The target is the sporulation lipoprotein YhcN/YlaJ from Psychrobacillus.

Target sequence: MKRLLILLTLTLLVTACGSVNENIKAEMHGDVEQVLTTIETSLEMDREPTSEEWETFNEYKEKYDSKLSDGELSDDERLLDTLVEGLISKVDNKQSLDSADKRLKGEIEEIRTFMEKGEY

Starting nanobody, numbered sequentially along the chain: QVQLQESGGGLVQAGGSLRLSCAASGRTSGLHGMGWFRQAPGKEREFVATVYWFTGSTVYADFVKGRFTLSRDNAKNMVYLQMNSLKPEDTAVYYCGAEVLRRSGNGFGFYTYWGQGTQVTVSS

A model of the two together, with the target as the first chain:
Amino acid sequence: MKRLLILLTLTLLVTACGSVNENIKAEMHGDVEQVLTTIETSLEMDREPTSEEWETFNEYKEKYDSKLSDGELSDDERLLDTLVEGLISKVDNKQSLDSADKRLKGEIEEIRTFMEKGEY
Amino acid sequence: QVQLQESGGGLVQAGGSLRLSCAASGRTSGLHGMGWFRQAPGKEREFVATVYWFTGSTVYADFVKGRFTLSRDNAKNMVYLQMNSLKPEDTAVYYCGAEVLRRSGNGFGFYTYWGQGTQVTVSS
Repeated sequence: MKRLLILLTLTLLVTACGSVNENIKAEMHGDVEQVLTTIETSLEMDREPTSEEWETFNEYKEKYDSKLSDGELSDDERLLDTLVEGLISKVDNKQSLDSADKRLKGEIEEIRTFMEKGEY
Repeated sequence: QVQLQESGGGLVQAGGSLRLSCAASGRTSGLHGMGWFRQAPGKEREFVATVYWFTGSTVYADFVKGRFTLSRDNAKNMVYLQMNSLKPEDTAVYYCGAEVLRRSGNGFGFYTYWGQGTQVTVSS
């Protein structure tokens, strides 16, 4: 039961995204989607991220800063990490950003497209 | 080491139209987005519009209210700002800006480049 459920969720994550960028590991794809979904929730609710949501962002940054330092990321994964950490920084500085919600949503769409299609 | 060249500014009467162009040249690999900002005398530079390079999605400042349209030519690394229904308050220097991802050490960095600006003057 648990093994079947884990396989189902992993398969659904990869196949449900349609075409995927093969240079981004499924683990990173899932971690980034969690960050994007968390940001989208705060935007939809017209509020700043909660302390728990900030813990999600900080855990992501710590994990991928470590992987970058250890040489574990492909070129596409390094580029993706730069996009995601840049997005988190823009969320942190939202009050200083002209048209912030619209620009944050545009960045999220850009990141998702990169994870699905890769090079344009 | 990206150069941005604006063109298309000038003097126009209220209600008129102008088309701004910006061409990016030099080391343009890693282009993330290009767009327009403006600065009127005594004011801070403010966002007008941007286009993201992977999606082609455009974002406009609220004051645009459908009057401006941003488009791009990916093959030439160009963006165009079609400005219609111009008002005296649109008078400003319009700057093309680009964000570029470049390798920096073990990762990437974001780098922002600006053009020299082009004057748009809208008379009443």

Every structure and binding outcome here is a computed prediction, not a laboratory measurement.

## Mutant 1: H32Y

Problem: In the binder's CDR1, H32 hydrogen-bonds to target E107 and rests against E110. Hypothetically, would H32Y make predicted binding worse or better?

Solution: Worse, so H32 stays. Y32 touches target L83, E107, E110 and Y120 but lacks the hydrogen bond. Binder F47 also loses target D98, and binder V59 loses target R103, suggesting that the larger ring shifts the binder in this setting.

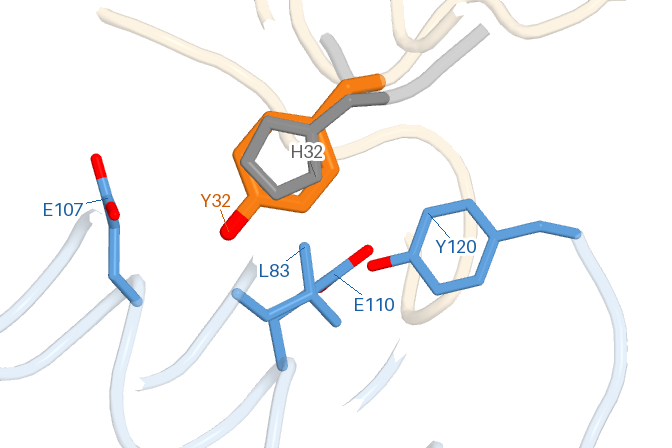
H32Y beside target L83, E107, E110 and Y120, with the old side chain gray, the new one orange and target residues blue. These views use one predicted model apiece and draw its polar contacts as dashes; only those that persist from model to model count as bonds in the text.

## Mutant 2: T55S

Problem: In CDR2, binder T55 touches target E109, E110 and T113, hydrogen-bonding to E110 through both backbone and side chain. Would you expect T55S to loosen the modelled hold?

Solution: No, it is predicted to tighten, and this becomes the best design so far. S55 keeps the hydrogen bonds and the T113 contact. Serine preserves the hydroxyl, and shedding the methyl group may ease its fit against the helix.

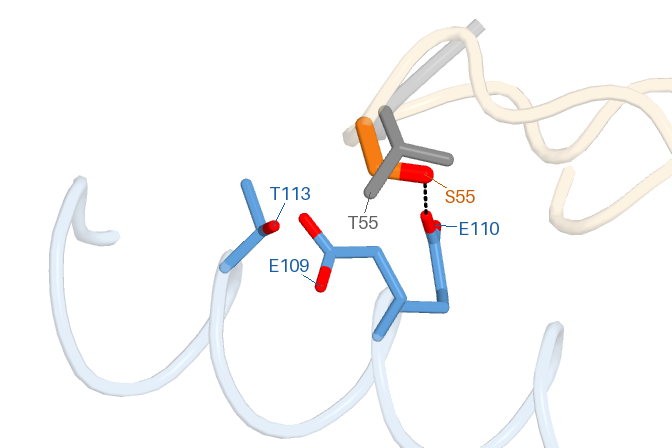
T55S with target E109, E110 and T113.

## Mutant 3: V59Y

Problem: Binder V59, in CDR2, lies against target K102 and R103. Is predicted binding increased, decreased or unchanged by V59Y?

Solution: Greatly decreased, so V59 stays. The mutant cannot be placed reliably on the target, leaving no new contacts to read. A tyrosine ring may be too bulky for the space beside these long side chains.

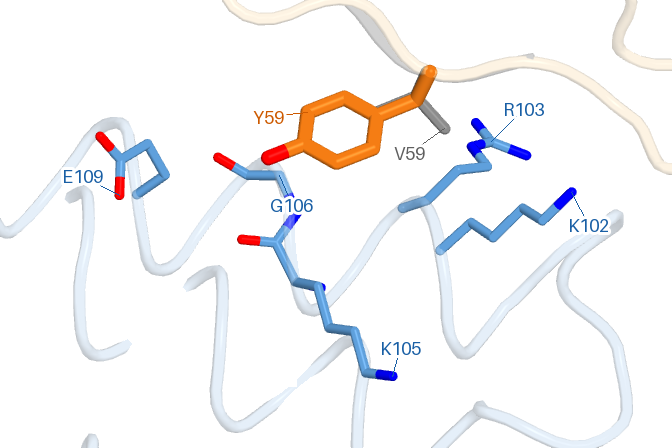
V59Y laid onto the earlier design's pose, with target K102, R103, G106 and E109.

## Mutant 4: E99Q

Problem: In CDR3, binder E99 sits near target E107, another negative charge. Would E99Q make modelled binding worse or better?

Solution: Far worse, and E99 is kept. No trustworthy complex emerges. Removing a repulsion should ordinarily help, so the contacts do not explain this. The acid may serve the loop's shape or the wider balance of charge.

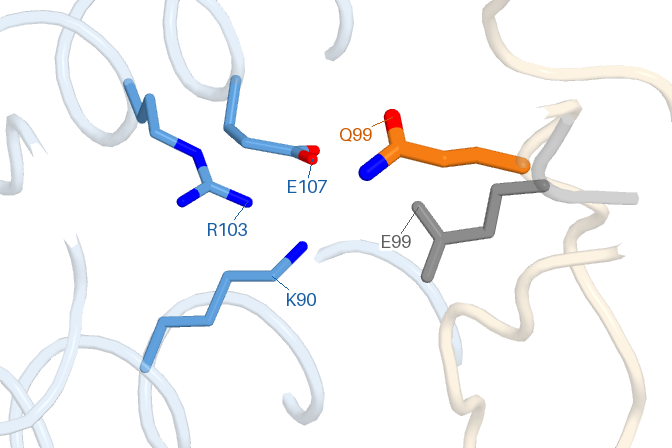
E99Q laid onto the earlier design's pose, with target K90, R103 and E107.

## Mutant 5: L31R, L101V, F108R, F110H

Problem: Binder L31, in CDR1, grazes target Y120. In CDR3, L101, F108 and F110 together cover target R78, L79, T82 and L83, and the F108 backbone hydrogen-bonds to T82. Would you expect L31R, L101V, F108R and F110H together to loosen the hold?

Solution: Yes, the predicted hold is far looser, and all are discarded. The binder's position becomes uncertain. Smaller or more polar side chains probably cover this largely hydrophobic patch poorly, though no single replacement can be blamed.

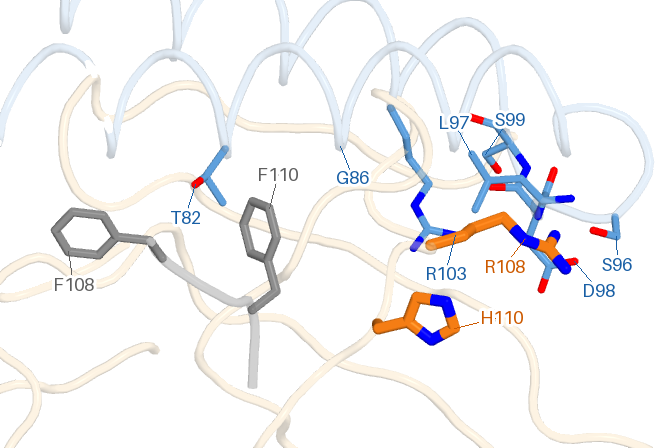
F108R and F110H laid onto the earlier design's pose, with target T82, G86, D98, S99 and R103.

## Mutant 6: F54W

Problem: Binder F54, in CDR2, contacts target E110, T113, F114, E119 and Y120, with a backbone hydrogen bond to E110. Classify the predicted effect of F54W on binding as increased, decreased or unchanged.

Solution: Essentially unchanged, so F54 stays. W54 keeps these contacts except T113, while binder F108 gains target Y120. The site seems to accept a larger ring without rewarding it.

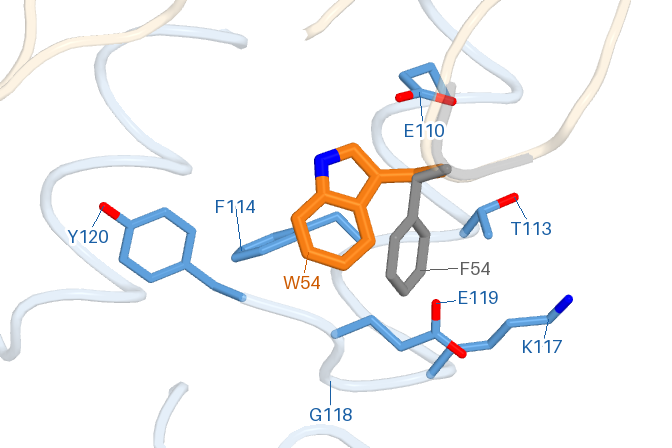
F54W with target E110, T113, F114, E119 and Y120.

## Mutant 7: S55G, V59P, R103K, F108V

Problem: Binder S55 hydrogen-bonds to target E110, and binder V59 touches target K102 and R103. In CDR3, the binder's own R103 forms a salt bridge with target D75, while F108 covers target R78, L79 and T82. Hypothetically, would combining S55G, V59P, R103K and F108V make predicted binding worse or better?

Solution: Far worse, and none is kept. There is no dependable binding arrangement to inspect. Glycine removes a hydroxyl, proline constrains the backbone, lysine shortens the charge's reach and valine covers less surface. Any of these could contribute.

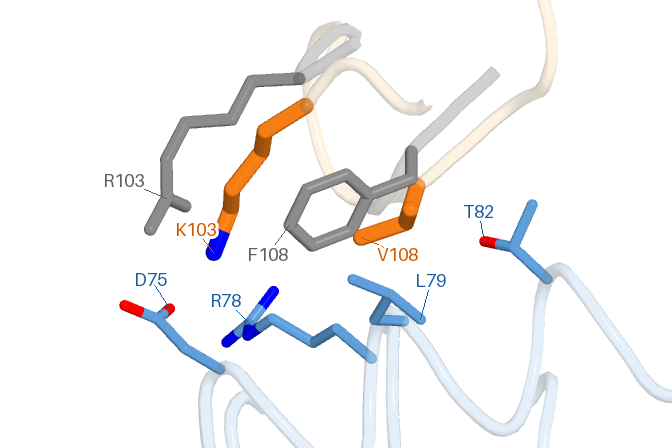
F108V and R103K laid onto the earlier design's pose, with target D75, R78, L79 and T82.

## Mutant 8: F54L

Problem: Binder F54 lies among target E110, T113, F114, E119 and Y120. Would you expect the smaller side chain of F54L to loosen the hold?

Solution: No, it is predicted to tighten, giving a new best design so far. L54 keeps the backbone hydrogen bond to E110 and lies against T113, F114, E119 and Y120. Binder H32 gains a hydrogen bond to target Y120, and binder E99 no longer sits close to target E107. Leucine may supply enough hydrophobic surface while letting its neighbors settle better than either ring does.

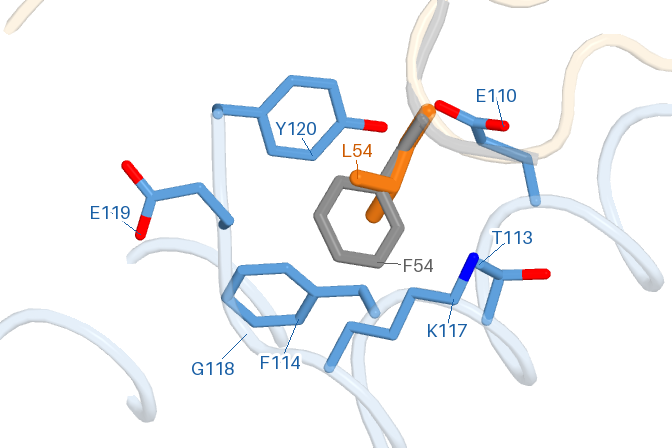
F54L with target E110, T113, F114, E119 and Y120.

## Mutant 9: F108Y

Problem: Binder F108 rests on target R78, L79 and T82, with a backbone hydrogen bond to T82. Is computed binding increased, decreased or unchanged by F108Y?

Solution: About unchanged, so F108 stays. Y108 preserves those contacts and adds a hydrogen bond to target D75. That bond may merely repay the cost of taking both partners away from water.

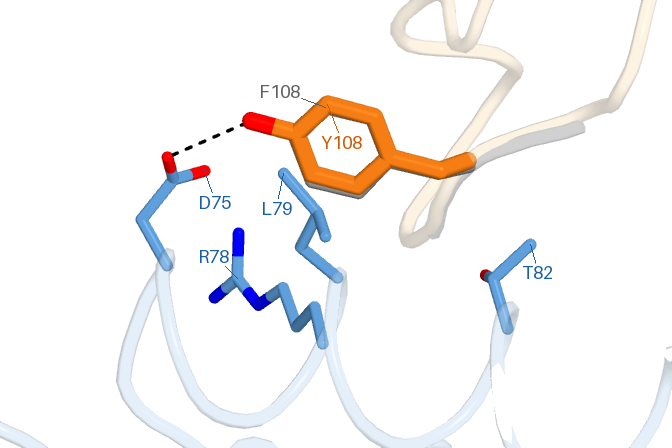
F108Y with target D75, R78, L79 and T82.

## Mutant 10: R102L

Problem: Binder R102, in CDR3, has no lasting contact with the target. Would R102L make predicted binding worse or better?

Solution: Neither, to any clear degree, and R102 stays. L102 also stays clear of the target. Binder H32 now rests against target E107, and binder E99 gains a salt bridge to target K90 but again approaches E107. These shifts may offset each other.

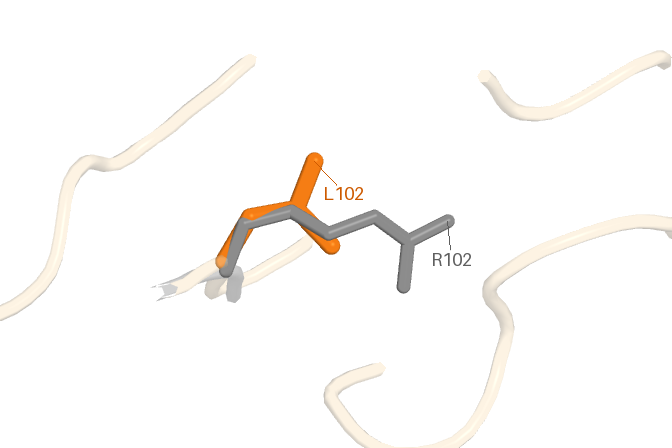
R102L, with no target residue close enough to be drawn.

## Mutant 11: S55N

Problem: In the best design so far, binder S55 touches target E109, E110 and T113 and hydrogen-bonds to E110. Would you expect S55N to loosen the hold?

Solution: Yes, the modelled hold loosens, so S55 stays. N55 keeps the bonds to E110 and adds one to the backbone of target E109, but binder S57 loses its hydrogen bond to E109. With serine also beating threonine, this position appears to have little spare room.

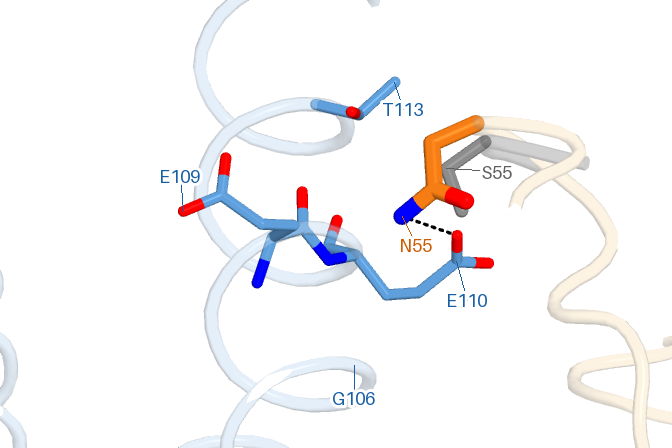
S55N with target G106, E109, E110 and T113.

## Mutant 12: H32Y, W53R, F108Y, Y111E

Problem: Binder H32 hydrogen-bonds to target E107 and Y120, and W53 in CDR2 brushes target E110. In CDR3, F108 covers target R78, L79 and T82, while Y111 makes no consistent contact. Classify the predicted effect of H32Y, W53R, F108Y and Y111E together as increased, decreased or unchanged binding.

Solution: Increased, and all four enter the best design so far. Y32 touches target L83, E107, E110 and Y120, this time hydrogen-bonding to E107. R53 leans on target Y120, Y108 hydrogen-bonds to target D75, and E111 stays off the interface. Binder L54 gains contact with target E110, while binder Y52 loses a hydrogen bond to the backbone of target R103.

No single replacement earns the credit. Alone, F108Y is neutral and H32Y hurts the starting design, so tyrosine's value at 32 may depend on its neighbors.

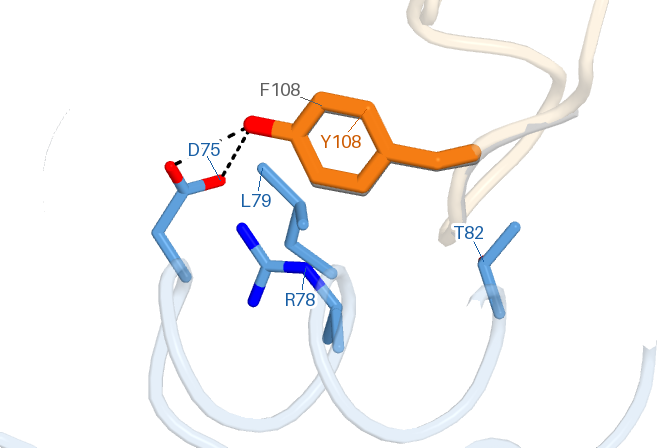
F108Y with target D75, R78, L79 and T82.

## Mutant 13: E99D

Problem: Binder E99 now only skims target K90. Hypothetically, would E99D make predicted binding worse or better?

Solution: Neither, so E99 stays. The shorter D99 makes no regular target contact, and binder F110 loses target T82. Given the heavy cost of glutamine in an earlier design, charge may matter more here than reach.

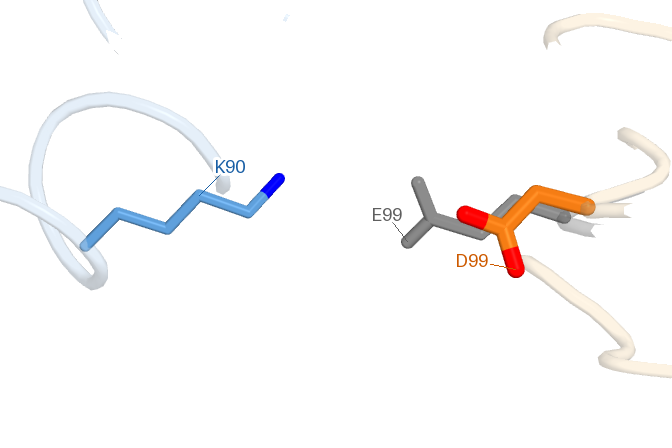
E99D with target K90.

## Mutant 14: G56H

Problem: Binder G56, in CDR2, makes only glancing contact with target E110. Would you expect G56H to loosen the hold?

Solution: No, the predicted hold is about the same, and G56 stays. H56 touches E110 just as lightly, so its ring probably points away from the interface.

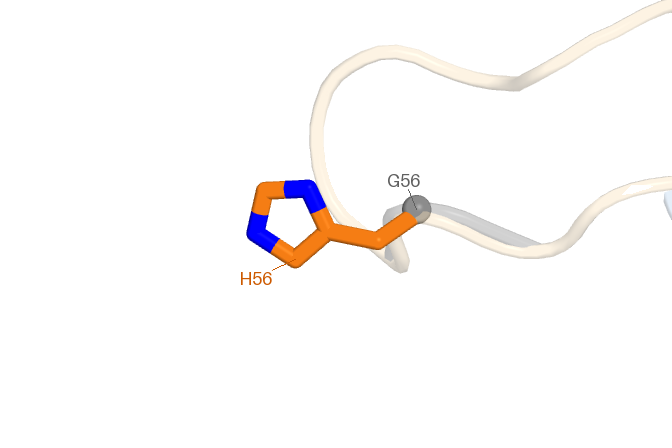
G56H, with no target residue close enough to be drawn.

## Mutant 15: L31D, L54I, S57G, Y108R

Problem: Binder L31 grazes target Y120, and L54 meets target E110, T113, F114 and Y120. Binder S57, in CDR2, hydrogen-bonds to target E109, and Y108 spans target D75, R78, L79 and T82. Is modelled binding increased, decreased or unchanged by L31D, L54I, S57G and Y108R together?

Solution: Decreased, and none is kept. D31 and I54 keep their predecessors' contacts, but G57 loses E109. R108 leaves the ring's site to touch target L68 and form salt bridges with target D65, D81 and E85. Binder R103 loses its salt bridge to target D75, binder N106 loses L68, and binder E99 nears target E107. The new salt bridges apparently fail to offset the losses, though the replacements cannot be judged separately.

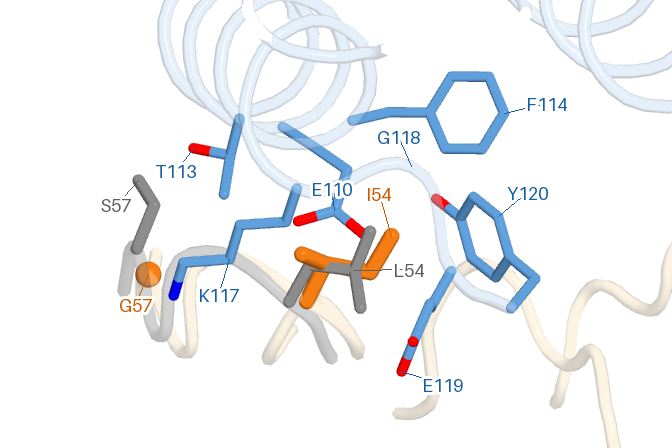
L54I and S57G with target E110, T113, F114 and Y120.

## Mutant 16: V59I

Problem: Binder V59 still lies against target K102 and R103. Would V59I make predicted binding worse or better?

Solution: Neither, so V59 stays. I59 keeps both contacts and reaches target G106, while binder Y60 gains a backbone hydrogen bond to target K102. There seems to be room for an extra methyl group, though not for tyrosine's ring.

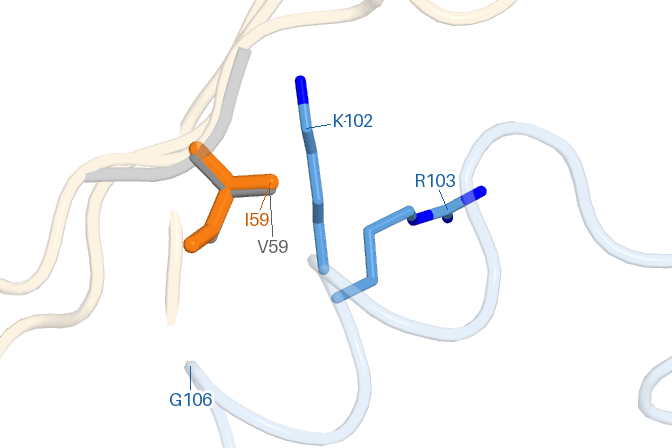
V59I with target K102, R103 and G106.

## What the target asks of a binder

The best design overall is mutant 12, carrying H32Y, W53R, F54L, T55S, F108Y and Y111E. It is predicted to bind far better than the starting design, with a confidently modelled interface.

Final sequence: QVQLQESGGGLVQAGGSLRLSCAASGRTSGLYGMGWFRQAPGKEREFVATVYRLSGSTVYADFVKGRFTLSRDNAKNMVYLQMNSLKPEDTAVYYCGAEVLRRSGNGYGFETYWGQGTQVTVSS

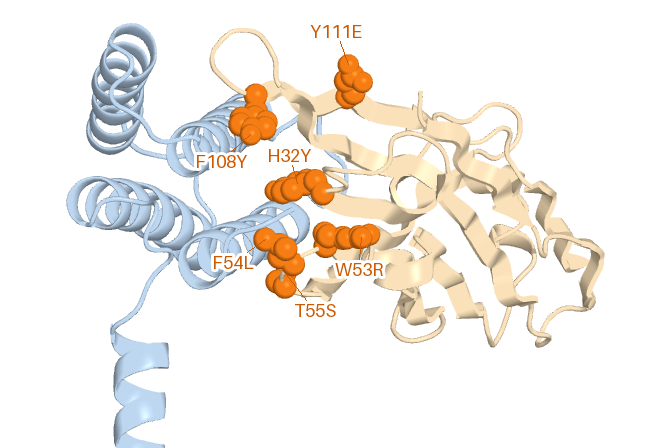
The whole final complex, with the target pale blue, the binder pale orange and side chains that differ from the start as orange spheres.

Along the target helix bearing E109, E110, T113 and F114, the predictions favor a compact CDR2: leucine at 54 over an aromatic ring, and serine at 55 over threonine or asparagine. Binder S57 supplies a hydrogen bond to target E109, and Y52 lies along the same helix. Binder position 59 suits valine or isoleucine against target K102 and R103, with framework F47 and D62 adding contacts nearby. Binder Y32 and R53, near target Y120, are supported only as part of a combination.

On target L79, T82 and L83, the favored designs keep hydrophobic cover from binder L101, F110 and either phenylalanine or tyrosine at 108, with binder R103 pairing with target D75. They also keep an acid at binder 99, despite its scant contact. Binder 56 and 102 tolerate the replacements tried without gaining from them.

The predictions argue against tyrosine at 59, glutamine at 99 and, on the evidence of combined replacements only, giving up the ring at 108. An added hydrogen bond or salt bridge is no assurance of better predicted binding, especially when it costs an existing contact.